User: How can a nanobody grip a site where helix, strand and loop meet, and where nonpolar side chains lie among charges and backbone groups that need polar partners once water is displaced? The target is a MutS_I domain-containing protein from Desulfonema magnum.

Target sequence: MLLTVPPFPVKLVTRYNELKQEAPDCVLLMQVGAFMQVMNDDARAVSEITGLKLQMFGDADDPVVLGGFPKSGMDKYVGRLVRAGRSVAIAPPG

Starting nanobody: QVQLQESGGGLVQAGGSLRLTCALSERTDSIYSMGWFRQPPGKEREFVASLRWSDGSTHYTDSVKGRFTISRDNAENTLYLQMNSLKTEDTAVYYCAAYKRTVGTFGILRNYWGQGTQVTVSS

Here is the predicted structure of the unmutated complex.
């Protein structure tokens, strides 16, 4: 049984993972347009700390877990992550 | 790179006061915020209070509001936590934390921790 999960651009996942290698101990916030995105383990961490809603993309057996929030909300989300004791990496649009 | 040293912990009776001090190794313009966390016996480390370096704004966990005050000295190299009306549930190891902006491929807020100071509140 295949659950219907929307496809997700491999290019964005690859970019996120490349940046994550430079700050593996940080929650990485990657800017895509007007939004900040978090993926996979970072998305789960941000959701647990802040209540951010998550979406799943790709294969049902190995999905990309994605969260996003408007860049205008950056201070709110960064503040909550800091108060939860997390280091944060902020990647500008590339 | 940032070194933090806490002091001022000890044994105090419930209703008493203590003042914790956290010394930075050196002043730096790259501090985003500093704060206090605590780890009660057998529990996970939890947030207590924070001070944003740019504007001095503060945040407190609900259980300490009105009793604890976070502040800094004029030289911005010392952080304080004034703890009044102490309760037995405030017993914990208190850690100072600093969040520093670091230069790299992108902006990073990296946390640094002190070694902790024990606060014990007896009934």
């Amino acid at each position: 049984m295949l659950l219907t999960v929307p496809p997700f651009p491999v290019k964005l996942v690859t970019r996120y993972n490349e940046l994550k290698q430079e700050a593996p101990d940080c929650v990485l916030l990657m800017q895509v347009g007007a939004f900040m995105q978090v993926m996979n383990d970072d998305a789960r961490a941000v959701s647990e700390i802040t209540g951010l809603k998550l979406q799943m993309f790709g294969d049902a057996d190995d999905p990309v877990v994605l969260g996003g929030f408007p860049k205008s909300g950056m201070d709110k989300y960064v503040g909550r992550l800091v108060r939860a004791g997390r280091s944060v990496a902020i990647a500008p649009p590339g | 790179q940032v070194q933090l040293q806490e002091s001022g912990g000890g044994l105090v009776q419930a209703g008493g006061s203590l003042r914790l001090t956290c010394a930075l190794s050196e002043r730096t313009d790259s501090i985003y915020s500093m704060g206090w966390f605590r780890q009660p016996p057998g529990k996970e480390r939890e947030f207590v209070a924070s001070l944003r370096w740019s504007d001095g704004s503060t945040h407190y966990t609900d259980s300490v509001k009105g009793r604890f005050t976070i502040s800094r000295d004029n030289a911005e190299n010392t952080l304080y936590l004034q703890m009044n009306s102490l309760k037995t549930e405030d017993t914990a190891v208190y850690y100072c934390a600093a969040y520093k902006r670091t230069v790299g491929t992108f902006g990073i807020l990296r946390n640094y921790w002190g070694q902790g100071t024990q606060v014990t509140v007896s009934s």

Model: The starting design relies mostly on CDR3. Binder Gly107 and Leu109 pair with the backbone of a target strand at Ile90 and Val88, while binder Phe106 lies between that strand and a helix. Binder Arg110 and Arg52 form salt bridges with target Asp25 and Asp75, and binder Phe37, Phe47 and His59 rest against target Arg83. Numbering is sequential along each chain, with no antibody scheme. All structures and outcomes here are computed predictions, so real binding may differ.

User: What does R110S do in the binder's CDR3?

Model: This variant is predicted to bind worse. Arg110 pairs with the negative charge of target Asp25, whereas the short, neutral serine only grazes target Ser87. Losing the salt bridge is the likely cost. The starting design remains the parent sequence, meaning the best so far and the basis for each new variant.

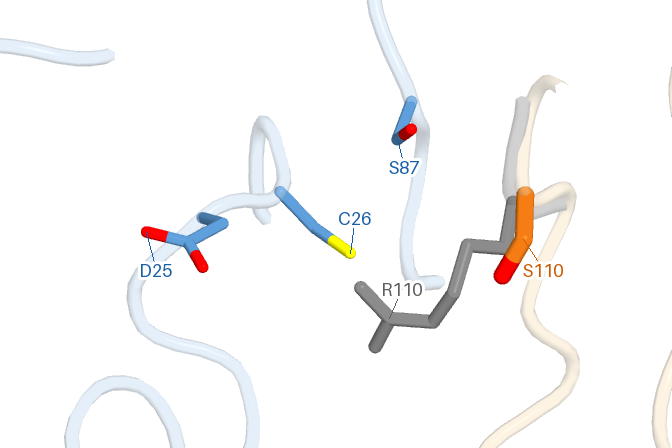
R110S is shown near target Asp25, Cys26 and Ser87, with the old side chain gray, the new one orange and target residues blue. Here and below, any dashes link polar atoms that lie close in one sampled model; a bond that most other predictions lack is treated as absent in the text.

User: What about Y99L together with R110K?

Model: The predicted effect is strongly negative, and neither mutation is kept. Binder Tyr99 hydrogen-bonds to the backbone of target Val82 and lies against Val82 and Gly85; leucine retains only the Val82 packing. Lysine preserves the Asp25 salt bridge, while binder Asn111 trades a hydrogen bond to target Ser87 for one to the Arg86 backbone. The lost tyrosine contacts may matter, but the two mutations cannot be judged separately.

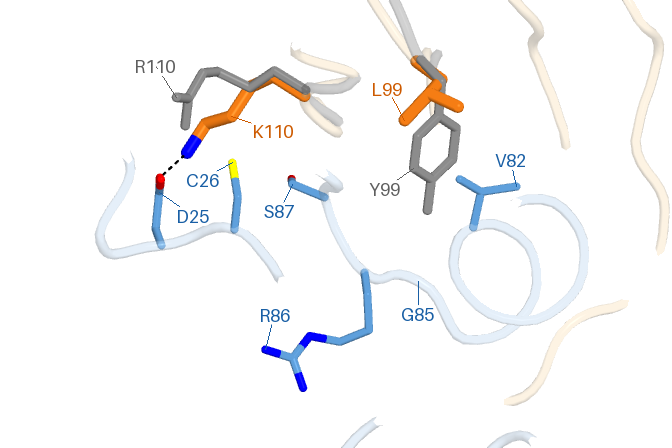
Y99L and R110K are shown with target Asp25, Val82, Gly85 and Ser87.

User: How does F106Y fare?

Model: It is inferior by the score, so phenylalanine stays. Binder Phe106 nestles among target Leu19, Glu22, Ala23, Ala89, Ile90 and Ala91. Tyrosine keeps these neighbors and adds a hydrogen bond to the Leu19 backbone. That bond may not repay the cost of stripping water from a hydroxyl in a largely nonpolar recess.

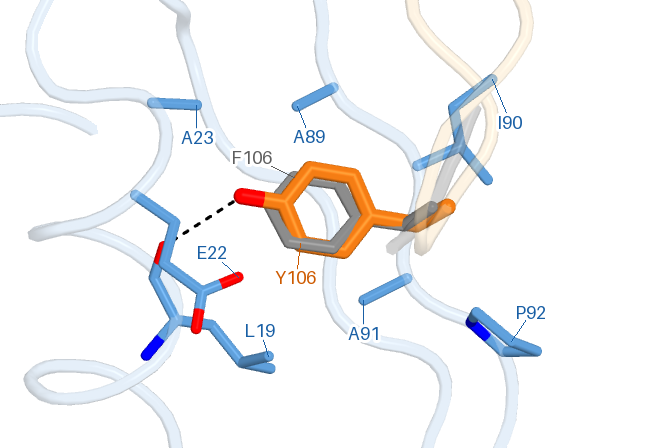
F106Y is shown among target Leu19, Glu22, Ala23 and Ala89 through Pro92.

User: And a nonpolar replacement for the arginine, R110L?

Model: R110L is computed to be highly unfavorable and is dropped. The salt bridge to target Asp25 disappears, leucine only brushes target Cys26 and Val88, and binder Phe106 loses its contact with target Ala89. Together with the serine result, this suggests that the position needs a positive charge.

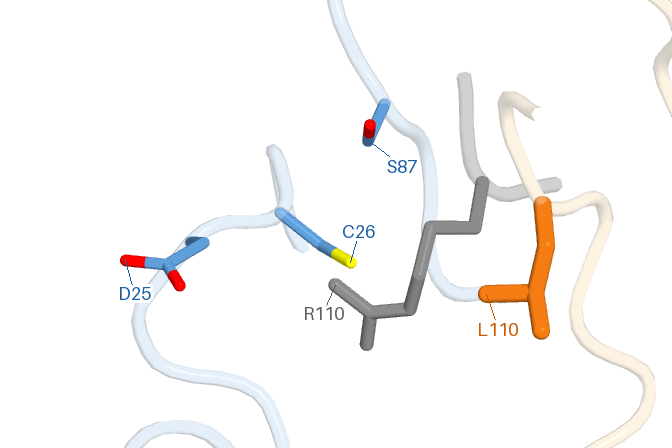
R110L is shown beside target Asp25, Cys26 and Ser87.

User: What happens next door with N111R?

Model: The variant is predicted to bind better and becomes the parent sequence. Binder Asn111 hydrogen-bonds to the backbone of target Gly85 and holds target Ser87 through both its backbone and its side chain. Arginine gives up the side-chain bond to Ser87, keeps the others and adds packing against Gly85. Glycine leaves the target loop's backbone accessible, which may suit a long side chain lying across it.

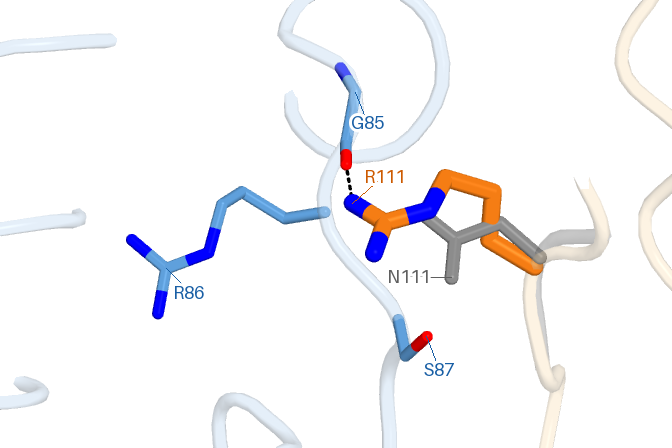
N111R is shown against target Gly85, Arg86 and Ser87.

User: What if that position turns aromatic, with R111Y?

Model: That is far inferior by the score, so Arg111 stays. Tyrosine covers target Val82, Gly85 and Arg86, but its hydrogen bond goes to the backbone of Val82 instead of Gly85. Binder Tyr99 loses its own bond to Val82 and turns to the target backbone at Arg86 and Val88, while binder Phe37 loses contact with target Arg83. The new ring appears to compete with Tyr99 and unsettle its surroundings.

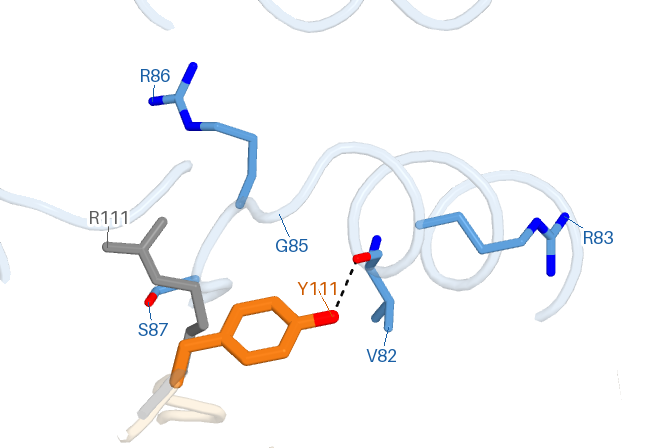
R111Y is shown with target Val82, Arg83, Gly85, Arg86 and Ser87.

User: How does F106Y behave with Arg111 present?

Model: The predicted effect is again negative, and the parent sequence stands. The hydroxyl bonds to the backbone of target Leu19 as before, and this time the ring also loses its packing against Glu22. The same outcome in both backgrounds supports the idea that a polar tip suits this recess poorly.

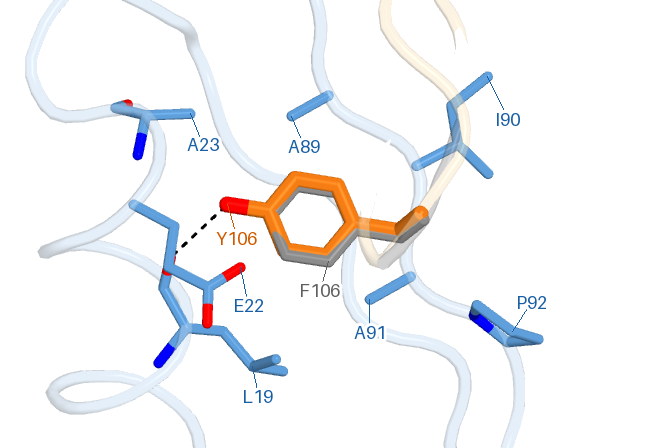
F106Y is shown near target Leu19, Glu22, Ala23, Ile90 and Ala91.

User: What does F106L do there?

Model: It is computed to be favorable, and Leu106 joins Arg111 in the parent sequence. Leucine replaces the ring's broad contacts with packing against target Leu28 and Ala91, and binder Thr105 loses its hydrogen bond to target Glu22. These contacts alone do not explain the gain, though a smaller, flexible nonpolar group may fit with less strain.

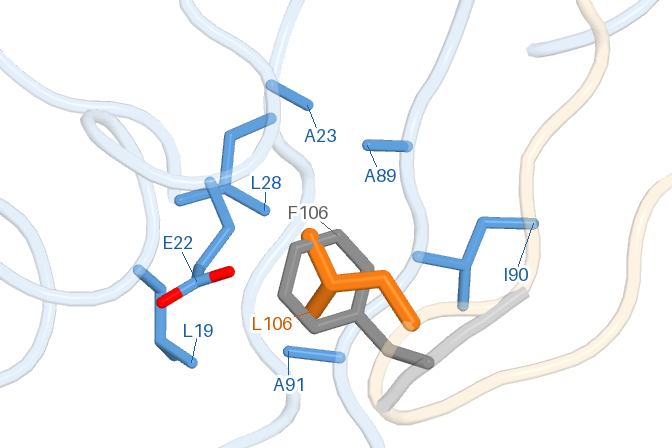
F106L is shown among target Leu19, Glu22, Leu28 and Ala91.

User: How does R111H compare?

Model: Histidine is predicted to bind worse and is not adopted. It bonds to the target Gly85 backbone and to Ser87 much as the original asparagine does, but lacks arginine's packing on Gly85. Regaining the side-chain bond to Ser87 seems not to make up for the shorter reach.

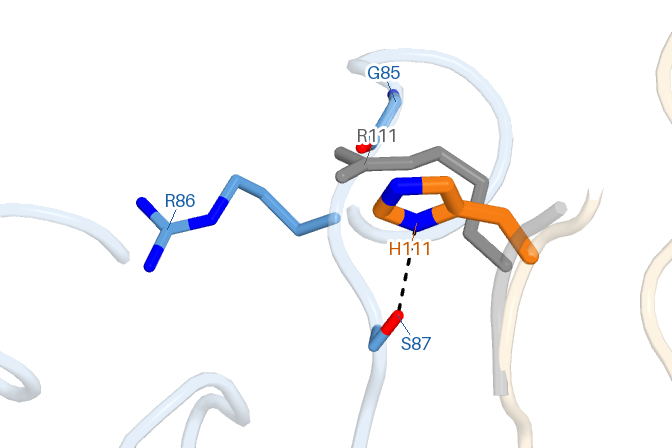
R111H is shown beside target Gly85, Arg86 and Ser87.

User: And R111T?

Model: Its predicted effect is strongly negative, leaving arginine in place. Threonine bonds to target Ser87 but loses both the hydrogen bond and the packing at Gly85, which binder Trp113 now touches. Tyrosine and threonine, the most damaging replacements here, both lack the bond to the Gly85 backbone, suggesting that it helps anchor the loop.

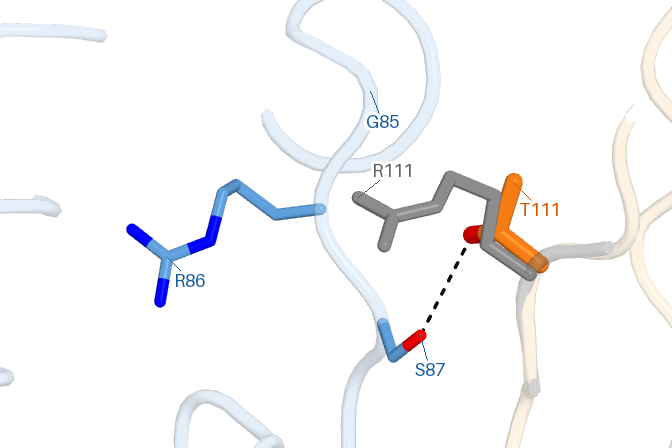
R111T is shown with target Gly85, Arg86 and Ser87.

User: What comes of combining G107I and L109Y?

Model: The pair is superior by the score, and both enter the parent sequence. These binder positions keep their backbone hydrogen bonds to target Ile90 and Val88. Tyr109 adds packing against target Val78, Val88 and Ile90, although binder Leu106 loses contact with target Leu28, and binder Ile108 with target Ala89. Covering that nonpolar patch with a ring is a plausible benefit, but neither mutation is tested alone.

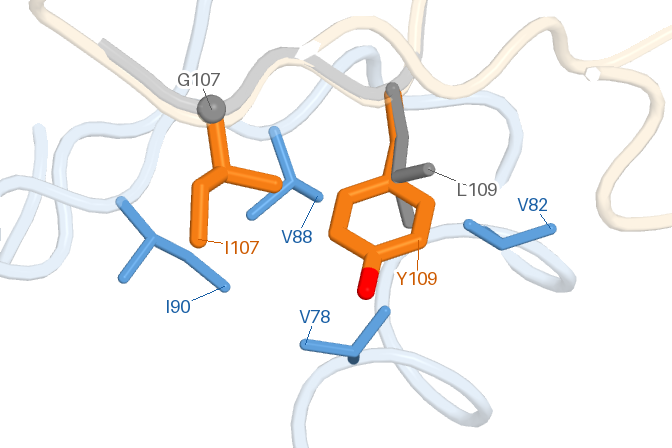
G107I and L109Y are shown with target Val78, Val82, Val88 and Ile90.

User: What about Y99F with I107F?

Model: The predicted effect is about neutral, so the parent sequence is unchanged. Binder Phe99 cannot hydrogen-bond to the backbone of target Val82, but it rests against Val82 and Gly85. Phe107 keeps the backbone pairing with target Ile90, and binder Ile108 regains contact with target Ala89. The hydroxyl at 99 may be dispensable, unless the two mutations offset each other.

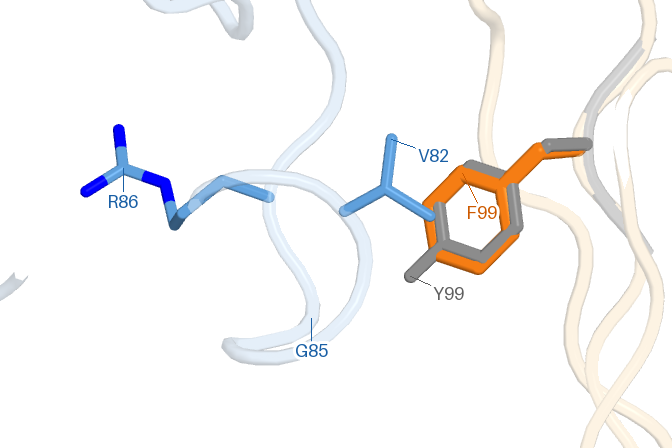
Y99F is shown near target Val82, Gly85 and Arg86.

User: And Y99D with T105I?

Model: This variant is predicted to bind far worse and is discarded. In the parent sequence, binder Tyr99 packs and hydrogen-bonds at target Val82, while Thr105 only skims target Glu22 and Pro92. The variant has no reliably predicted arrangement on the target, so its contacts cannot explain the result. Putting a charge beside nonpolar Val82 could be costly, but T105I may contribute too.

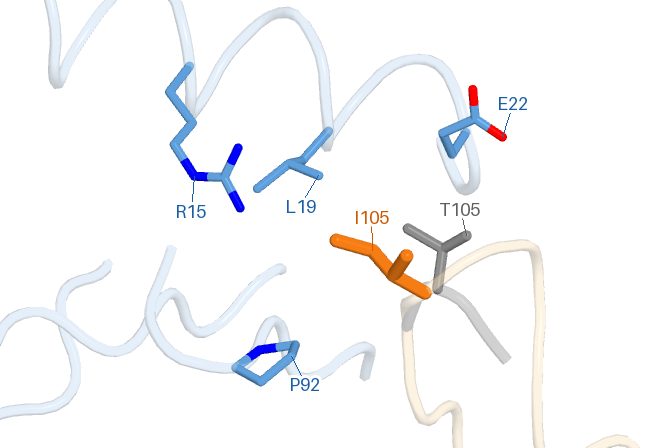
T105I is shown with target Arg15, Leu19, Glu22 and Pro92.

User: What does shortening the leucine with L106V do?

Model: It is computed to be unfavorable, so leucine remains. Binder Leu106 leans on target Ala91, and valine touches both Ile90 and Ala91. The added contact evidently does not ensure a better fit; valine branches close to the backbone and may fill the recess less deeply.

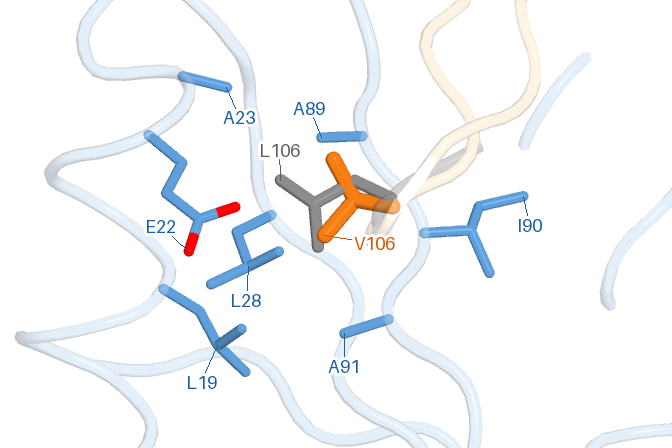
L106V is shown among target Leu19, Leu28, Ile90 and Ala91.

User: How about L106S?

Model: Serine is also inferior by the score and is not kept. It exchanges the packing on target Ala91 for glancing contact with Ile90, Ala91 and Pro92, although binder Ile108 again meets target Ala89. A small polar group probably leaves this nonpolar surface poorly covered.

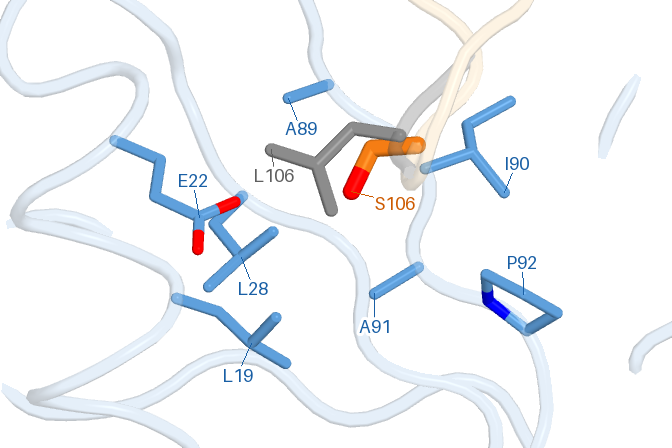
L106S is shown near target Leu19, Ile90, Ala91 and Pro92.

User: What is the effect of Y109F?

Model: Predicted binding is essentially unchanged, and the parent sequence keeps Tyr109. Phenylalanine covers the same target residues, Val78, Val88 and Ile90, and preserves the backbone pairing with Val88, while binder Ile108 regains target Ala89. The ring therefore seems to matter more than its hydroxyl.

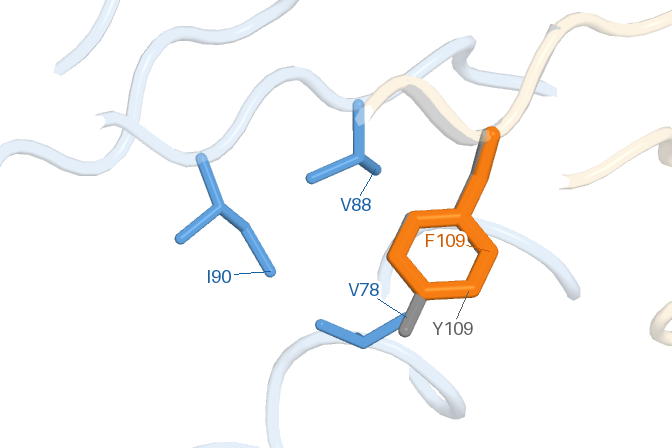
Y109F is shown against target Val78, Val88 and Ile90.

User: Which design comes out best overall?

Model: The one carrying F106L, G107I, L109Y and N111R. It is predicted to bind far better than the starting nanobody, and its interface is modelled with confidence.

Final sequence: QVQLQESGGGLVQAGGSLRLTCALSERTDSIYSMGWFRQPPGKEREFVASLRWSDGSTHYTDSVKGRFTISRDNAENTLYLQMNSLKTEDTAVYYCAAYKRTVGTLIIYRRYWGQGTQVTVSS

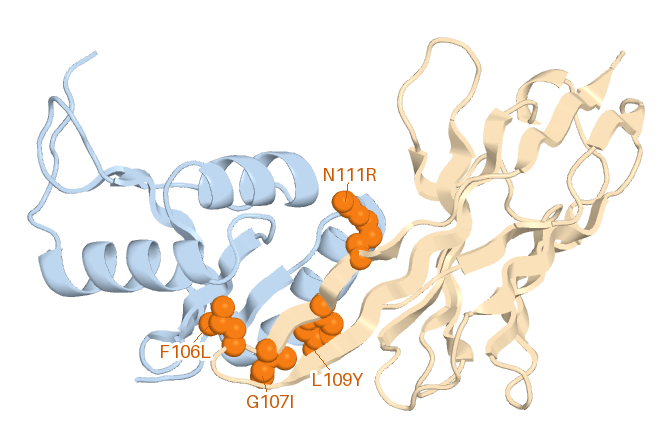
The whole final complex is shown with the target pale blue, the binder pale orange and the side chains that differ from the start as orange spheres.

User: So what does this target want from a binder?

Model: The predictions favor a CDR3 whose backbone at 107 and 109 pairs with target Ile90 and Val88. Around that pairing, they favor a medium-sized nonpolar leucine at binder 106 and an aromatic ring at 109, tyrosine or phenylalanine, both assessed with isoleucine at 107. Arginine is preferred at 110 to meet target Asp25, and at 111 to reach the Gly85 backbone. A ring at 99 appears to suit target Val82. Binder Tyr32 against target Val78 and Val82, and binder Phe37, Phe47 and His59 around target Arg83, complete the interface, though no variant tests them.

The predictions disfavor removing the charge at 110, placing tyrosine, valine or serine at 106, and replacing Arg111 with tyrosine, histidine or threonine. Losing the ring at 99 also looks risky, although that evidence comes only from paired mutations.